Engineer: The target is bacterial molybdenum cofactor guanylyltransferase: MDKAMITKATSTHRRIAGIVLAGGQSSRMGTNKALLPYRGRPLVEHMMEKLRQAGCADVHISGEVPGYKGIPDTARFEGPARAMMGLMGHFRGKYDGYLFVPVDMPLLAPEALEALLRHESSAFYEGHPLPAFITSAPADYDGPSVKGALQAAGARAISLPERWEQGMANINTKEEWETIAS

The starting minibinder is: NDYYYFWMLREIIRYYLRRLRESDDPEDRRFARRMAEFFLEDYREYREKFGGEEEEEEEEEFEEFLRRH

Backbone model:
């Protein structure tokens, strides 16, 4: 095996799954946020496109979103950390890593996601457990927090450039949505 | 709280009704209709429990739109 092939196999061409975290709701009323239109398209589609632009090999939806093929969250209502762990188990052996985004970050820059993917191993931005890049799923983490899952995965906190700070906001109210829709 | 859920349902229904009107693809129009009808059922149920005259009038407008298209 020549050096160029070894280098490619170990550092430069990885298959990363992009995951939109849209789950955690039990009724059709509770899953509606992923379908909220933003700039002419459902929010979940914006988040999927950001993951594609960042360079994910495939993009999946965690949770049940009417009209979309989602992966069921077997730990419903136990929070995003359990959804993340379940998804990594579901895809065991298929991907070299995972890039998770929550559905409610419409201002997230695709460049911020691309920057996470350039790391050799698990990374997230300091102070913001999501978006999260995980290259080695922690085998036995069963705690409630995304930060705990990242710690168990050995993830590094990296500095968040000021230009991307606004993109880390979760948008959770009508007023917030109206403010950003203009 | 009740106004946030009505607002969210309203935005979603309006999106799919617009898509139903504007799409050139028969399969996409059928999809948009199903989605609008799905969320209109949620809207109707929620309005019966928590809505008033404004929400009742809005529901009728959505139903009329579906009949026309």
């Amino acid at each position: 095996m020549d050096k160029a092939m070894i280098t490619k196999a170990t550092s430069t061409h990885r298959r990363i799954a992009g995951i939109v975290l849209a789950g955690g709701q039990s009724s059709r009323m509770g899953t509606n946020k992923a379908l909220l239109p933003y700039r002419g398209r459902p929010l979940v589609e914006h988040m999927m496109e950001k993951l594609r632009q960042a360079g994910c090999a495939d993009v999946h939806i965690s949770g049940e979103v009417p009209g979309y093929k989602g992966i069921p969250d077997t730990a419903r209502f136990e929070g995003p950390a359990r959804a993340m762990m379940g998804l990594m188990g579901h895809f065991r052996g298929k991907y070299d890593g995972y890039l998770f985004v929550p559905v409610d970050m419409p201002l997230l820059a695709p460049e911020a996601l691309e920057a996470l993917l350039r790391h050799e191993s698990s990374a997230f931005y300091e102070g913001h457990p999501l978006p999260a890049f995980i290259t080695s799923a922690p085998a036995d983490y069963d705690g409630p927090s995304v930060k705990g899952a990242l710690q168990a995965a050995g993830a590094r906190a990296i500095s968040l450039p000021e230009r991307w700070e606004q993109g880390m906001a979760n948008i959770n109210t009508k007023e917030e949505w109206e403010t950003i829709a203009s | 709280n009740d106004y946030y859920y009505f607002w969210m349902l309203r935005e979603i229904i309006r999106y799919y009704l617009r898509r139903l009107r504007e799409s050139d693809d028969p399969e996409d129009r059928r999809f948009a209709r199903r989605m609008a009808e799905f969320f209109l059922e949620d809207y109707r149920e929620y309005r019966e429990k928590f809505g008033g005259e404004e929400e009742e009038e809005e529901e009728e407008e959505f139903e009329e739109f579906l009949r026309r298209h």

Analyst: All structures and outcomes here are computed predictions, with no binding measurements behind them.

Engineer: Binder Phe38, in helix 2, rests against target Pro66. What does F38I do?

Analyst: It is computed to be favorable and becomes the running best. Ile38 has no steady target contact, but binder Met35 now meets target Leu35. A smaller side chain may let the helix settle differently.

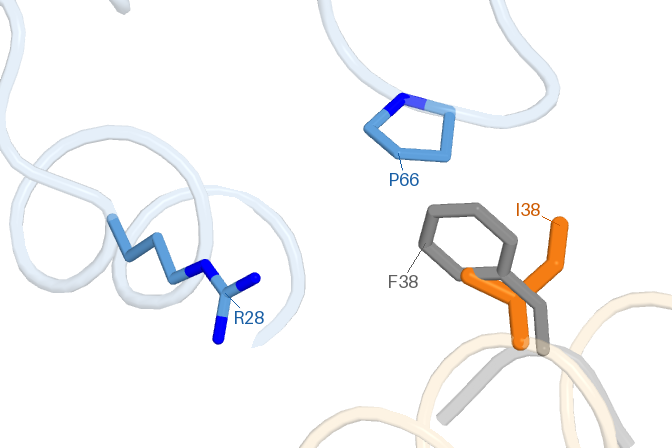
F38I near target Arg28 and Pro66, with the old side chain gray, the new one orange and target residues blue. Each close-up shows one of several predicted models, with close polar atoms joined by dashes; a bond that most other predictions lack is treated as absent in the text.

Engineer: Binder Asp42 forms a salt bridge with target Arg28. What if D42R reverses the charge?

Analyst: Computed binding goes up, so the edit is kept. Arg42 only grazes target Thr31 and Pro66. Binder Tyr15 gains contact with target Arg41, while binder Met8 loses target Asn32. These contacts don't readily explain the gain.

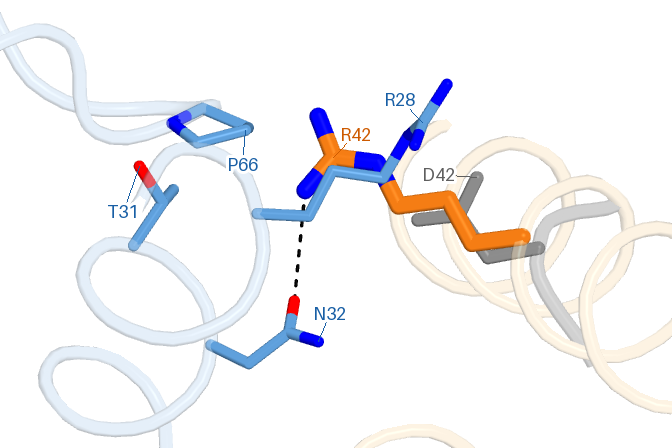
D42R with target Arg28, Thr31, Asn32 and Pro66.

Engineer: In helix 1, binder Trp7 lies against target Leu36, Lys174 and Trp177. How does W7F fare?

Analyst: It is a predicted loss, and Trp7 stays. Phe7 keeps the latter two partners but misses Leu36, and binder Tyr15 loses target Arg41. The smaller ring probably cannot span the patch.

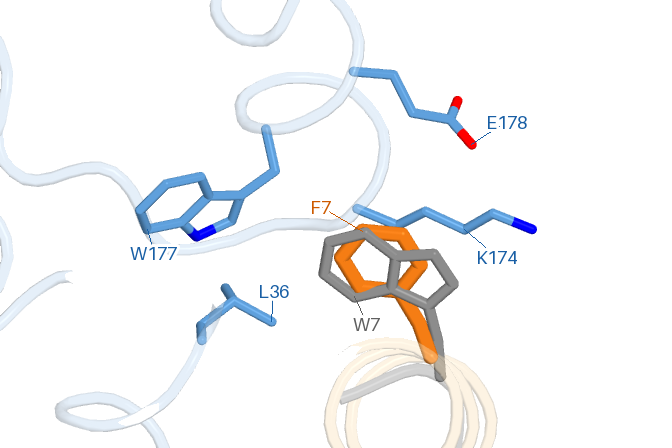
W7F beside target Leu36, Lys174 and Trp177.

Engineer: Binder Tyr16 just brushes target Leu35, Pro42 and Tyr68. What about Y16L?

Analyst: Computed binding goes down sharply, so the edit is dropped. Leu16 has no lasting target contact, and binder Tyr15 again loses target Arg41. The tyrosine may fill space or brace the binder in ways its light contacts understate.

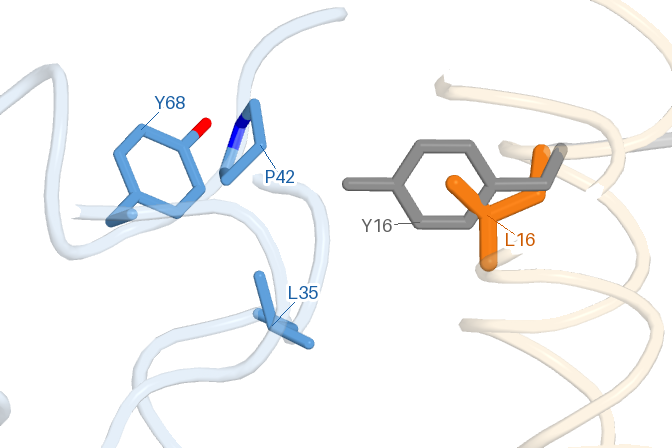
Y16L with target Leu35, Pro42 and Tyr68.

Engineer: Binder Tyr4 touches target Asn172, Thr173, Lys174 and Trp177, hydrogen bonding to the last. What happens with Y4F?

Analyst: The prediction is essentially unchanged, and Tyr4 remains. Phe4 meets the same residues without the hydrogen bond, suggesting that the ring matters more than the hydroxyl.

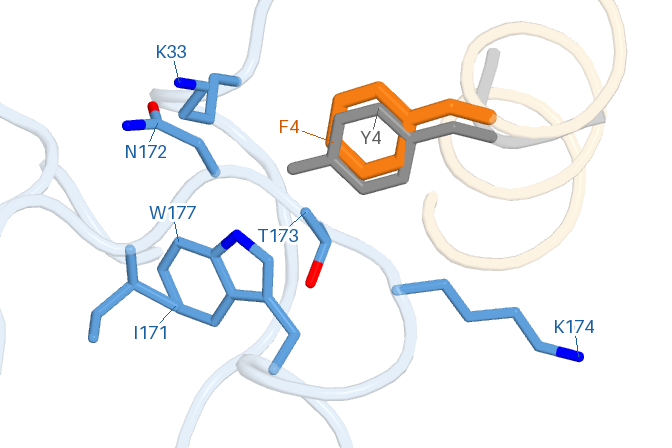
Y4F among target Asn172, Thr173, Lys174 and Trp177.

Engineer: Binder Phe39 sits against target Leu35 and Pro66. How does the F39M variant compare?

Analyst: It brings a predicted gain and becomes the running best. Met39 keeps only Leu35, while binder Ile38 picks up target Pro66, and binder Tyr4 and Met8 reach target Met29. A flexible hydrophobic chain may let both helices sit more snugly.

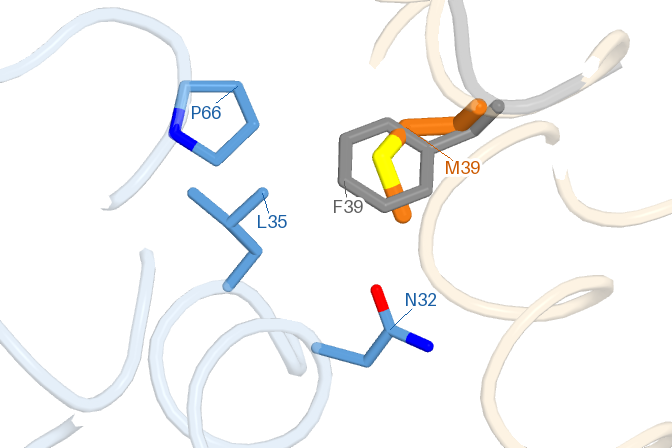
F39M near target Asn32, Leu35 and Pro66.

Engineer: With binder Ile38 now on target Pro66, what does I38V change?

Analyst: Computed binding holds level, so Ile38 stays. Val38 also reaches the proline, and isoleucine's extra carbon appears dispensable.

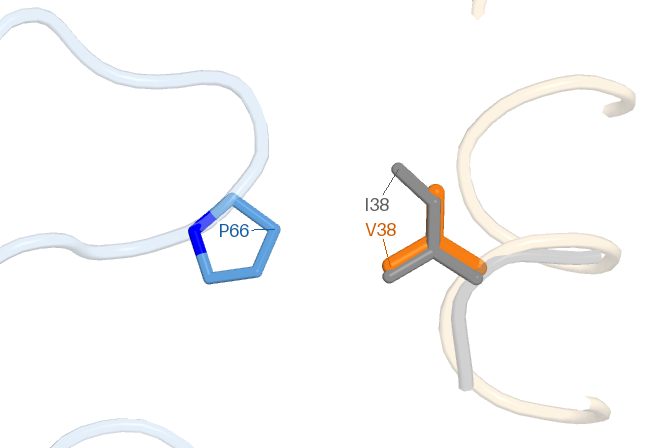
I38V beside target Pro66.

Engineer: W7D puts an acid where binder Trp7 meets target Leu36, Lys174 and Trp177. What follows?

Analyst: A large predicted loss, and the edit is discarded. Asp7 forms a salt bridge with target Lys174 but gives up the other partners. Binder Tyr4 loses target Asn172 and its hydrogen bond to target Trp177, and binder Arg42 loses one to target Thr31. A charge pair apparently cannot replace broad hydrophobic coverage.

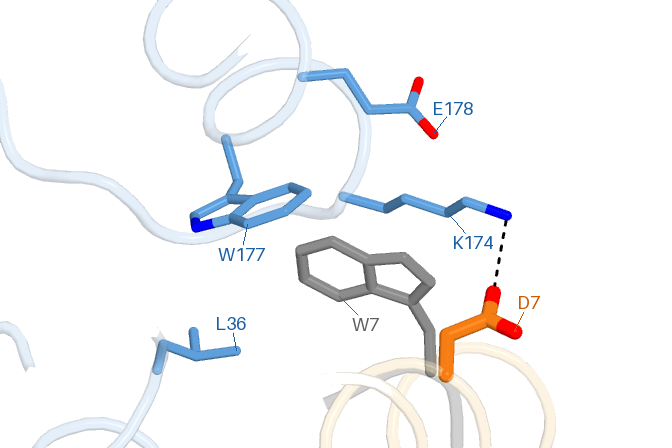
W7D with target Leu36, Lys174 and Trp177.

Engineer: Binder Tyr5 leans on target Met29 and hydrogen bonds to target Asn32. And with Y5F?

Analyst: The edit is computed to be neutral and is not adopted. Phe5 lacks the hydrogen bond but touches target Arg28 as well as Met29, which may compensate.

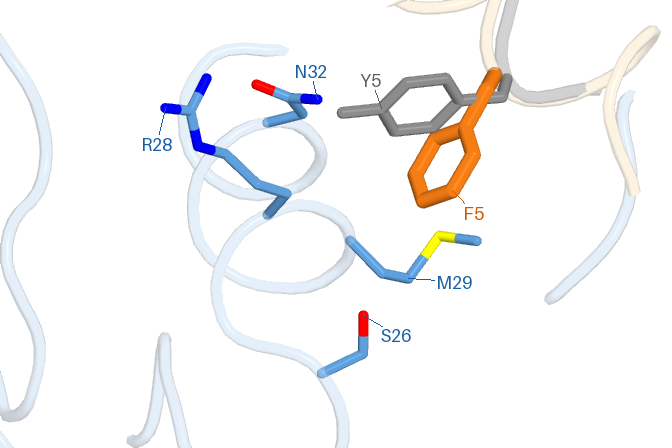
Y5F near target Arg28, Met29 and Asn32.

Engineer: Back at binder Tyr16, which skims target Leu35, Pro42 and Tyr68, what does Y16I give?

Analyst: It is computed to be strongly unfavorable, so the tyrosine stays. Like leucine, Ile16 finds no steady partner on the target. Hydrophobicity alone seems insufficient, though whether tyrosine's reach, ring or hydroxyl matters is unresolved.

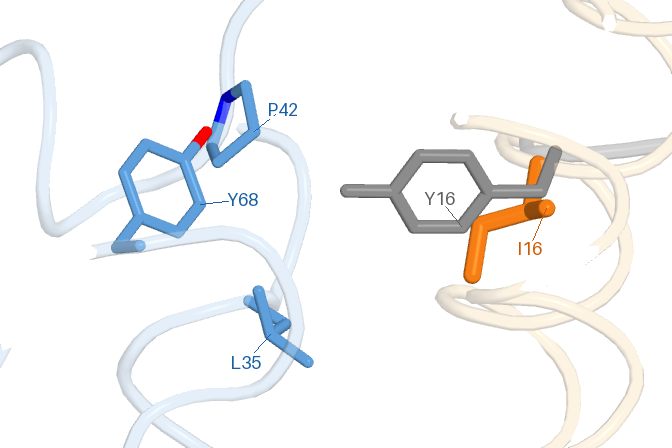
Y16I with target Leu35, Pro42 and Tyr68.

Engineer: In the running best, binder Arg42 touches target Pro66 and the like-charged Arg28, and hydrogen bonds to target Thr31 and Asn32. How about R42E?

Analyst: Predicted binding is about the same, and Arg42 is retained. Glu42 forms a salt bridge with target Arg28, but binder Tyr4 and Met8 lose target Met29, and binder Ile12 loses target Asn32. These changes may cancel. Since either charge serves, the original aspartate may have been too short.

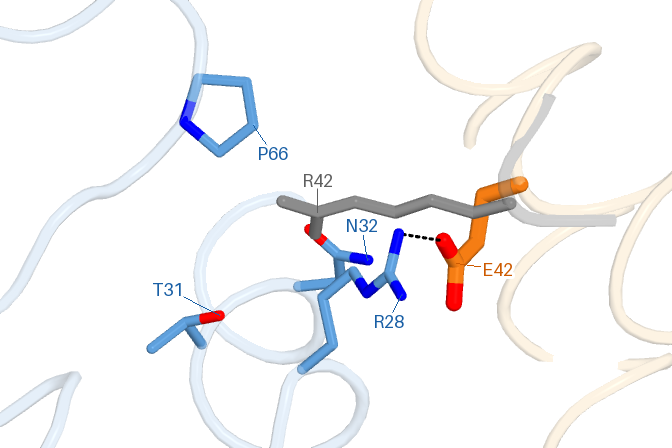
R42E among target Arg28, Thr31, Asn32 and Pro66.

Engineer: Binder Glu11 lies along target Leu36 and Pro37. What does the charge reversal E11K do?

Analyst: There is no clear predicted change, so Glu11 stays. Lys11 keeps both contacts, although binder Tyr4 loses target Met29. The packing probably comes from the side chain's carbon stem.

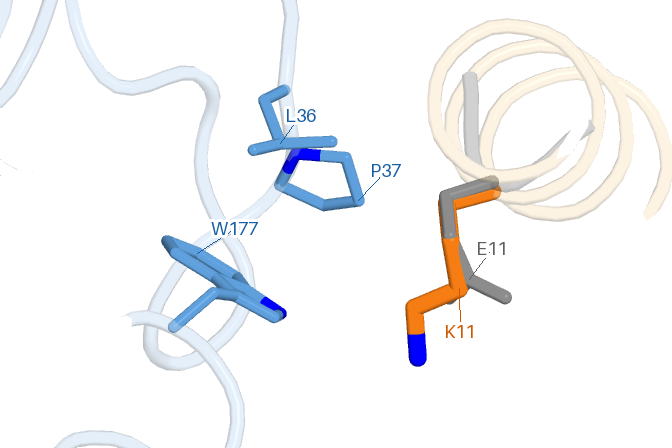
E11K beside target Leu36 and Pro37.

Engineer: Binder Tyr15 contacts target Pro37 and Pro42. What is the result of Y15K?

Analyst: Computed binding falls steeply, and the edit is rejected. The variant cannot be placed reliably on the target, so its contacts are unknown. Aromatic rings often stack well on prolines, and lysine plausibly removes such an anchor.

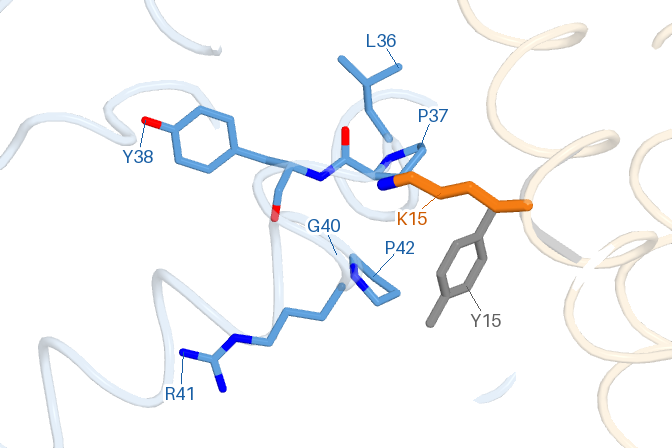
Y15K laid onto the earlier design's pose, near target Pro37, Arg41 and Pro42.

Engineer: Binder Glu22 has no regular contact with the target. Does E22G matter?

Analyst: The prediction hardly moves, and the running best stands. Gly22 has no steady contact either. Glycine tends to weaken helices, but this position appears to tolerate it.

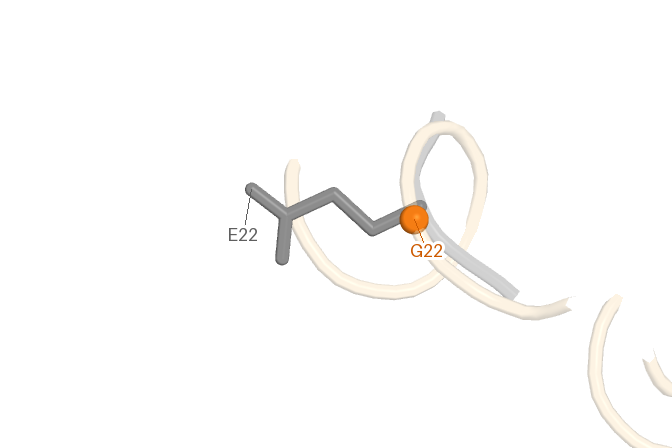
E22G, with no target residue close enough to be drawn.

Engineer: Binder Met39 rests on target Leu35. Where does M39H lead?

Analyst: To a large predicted loss, so Met39 is kept. His39 touches target Pro66 instead of Leu35. Binder Ile38 and Arg42 both lose that proline, and the arginine also loses target Arg28. A rigid, polar ring probably suits this hydrophobic spot poorly and displaces its neighbors.

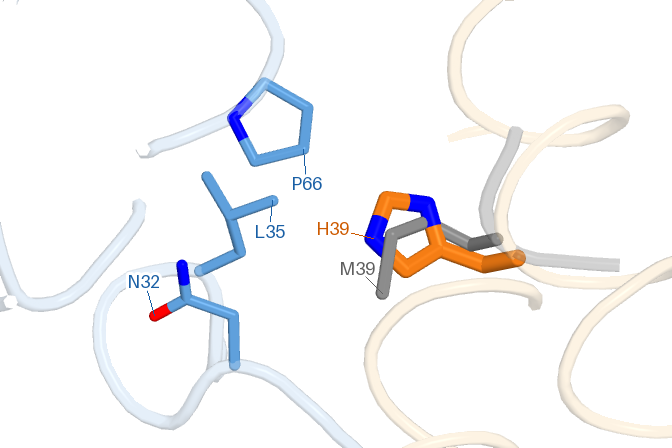
M39H with target Asn32, Leu35 and Pro66.

Engineer: Binder Tyr3 touches target Lys174. What happens when Y3S shortens it?

Analyst: Computed binding stays much as it is, and the edit is not carried forward. Ser3 has no steady target contact, so this tyrosine seems to contribute little.

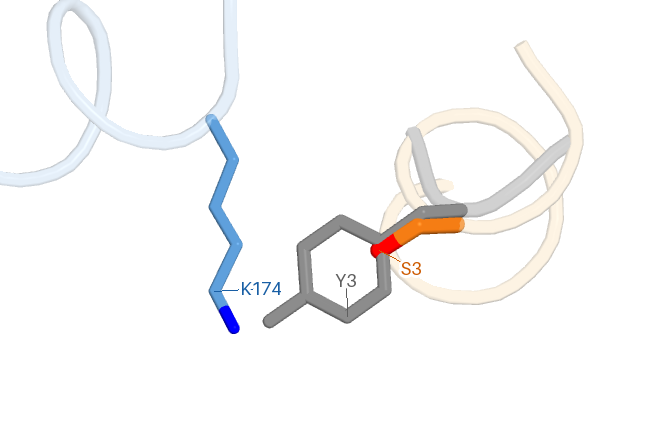
Y3S near target Lys174.

Engineer: E11M removes the charge where binder Glu11 meets target Leu36 and Pro37. How does that compare?

Analyst: It is predicted to be neutral, leaving Glu11 in place. Met11 touches the same pair, as lysine does, which fits a position that accepts long side chains regardless of charge.

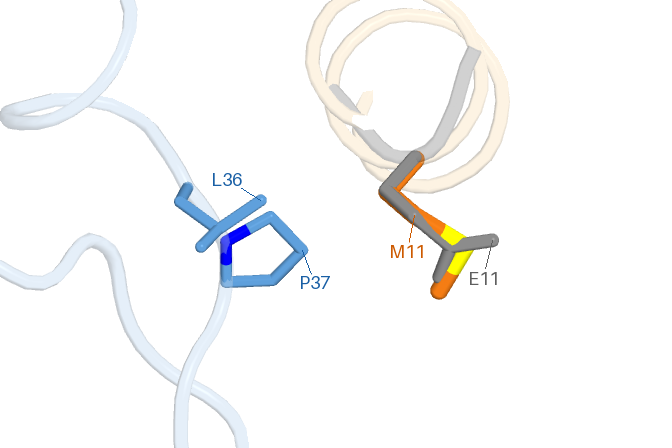
E11M beside target Leu36 and Pro37.

Engineer: Which design is best overall?

Analyst: The one carrying F38I, D42R and F39M, a large predicted gain over the start with a confidently modelled interface: NDYYYFWMLREIIRYYLRRLRESDDPEDRRFARRMAEIMLERYREYREKFGGEEEEEEEEEFEEFLRRH

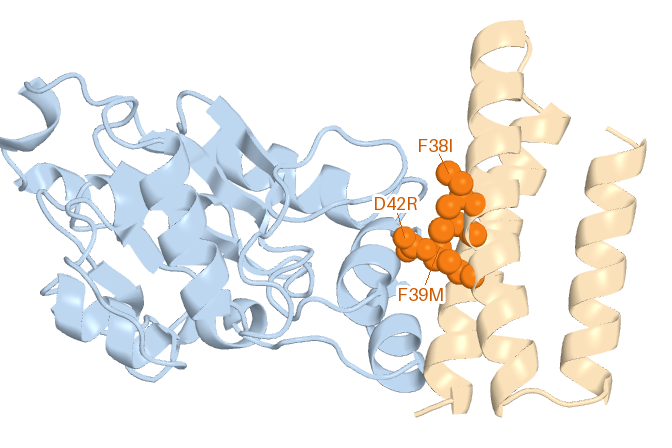
The final complex, with the target pale blue, the binder pale orange and side chains that differ from the start as orange spheres.

Engineer: What does this target want from a binder?

Analyst: On binder helix 1, the predictions favor large aromatics: Trp7 across target Leu36, Lys174 and Trp177, Tyr15 on target Pro37 and Pro42, and Tyr16 despite its light contacts. Binder positions 4 and 5 accept tyrosine or phenylalanine, while 3, 11 and 22 tolerate the edits tried. Binder Met8 and Ile12 contact target Asn32 and Leu36, but no variant tests them.

On binder helix 2, they favor a compact branched side chain at 38 beside target Pro66, methionine at 39 against target Leu35, and a long side chain of either charge at 42 near target Arg28. They argue against shrinking binder Trp7, even for a salt bridge, replacing binder Tyr15 with lysine or Tyr16 with a branched aliphatic residue, and putting a ring, especially a polar one, at binder position 39.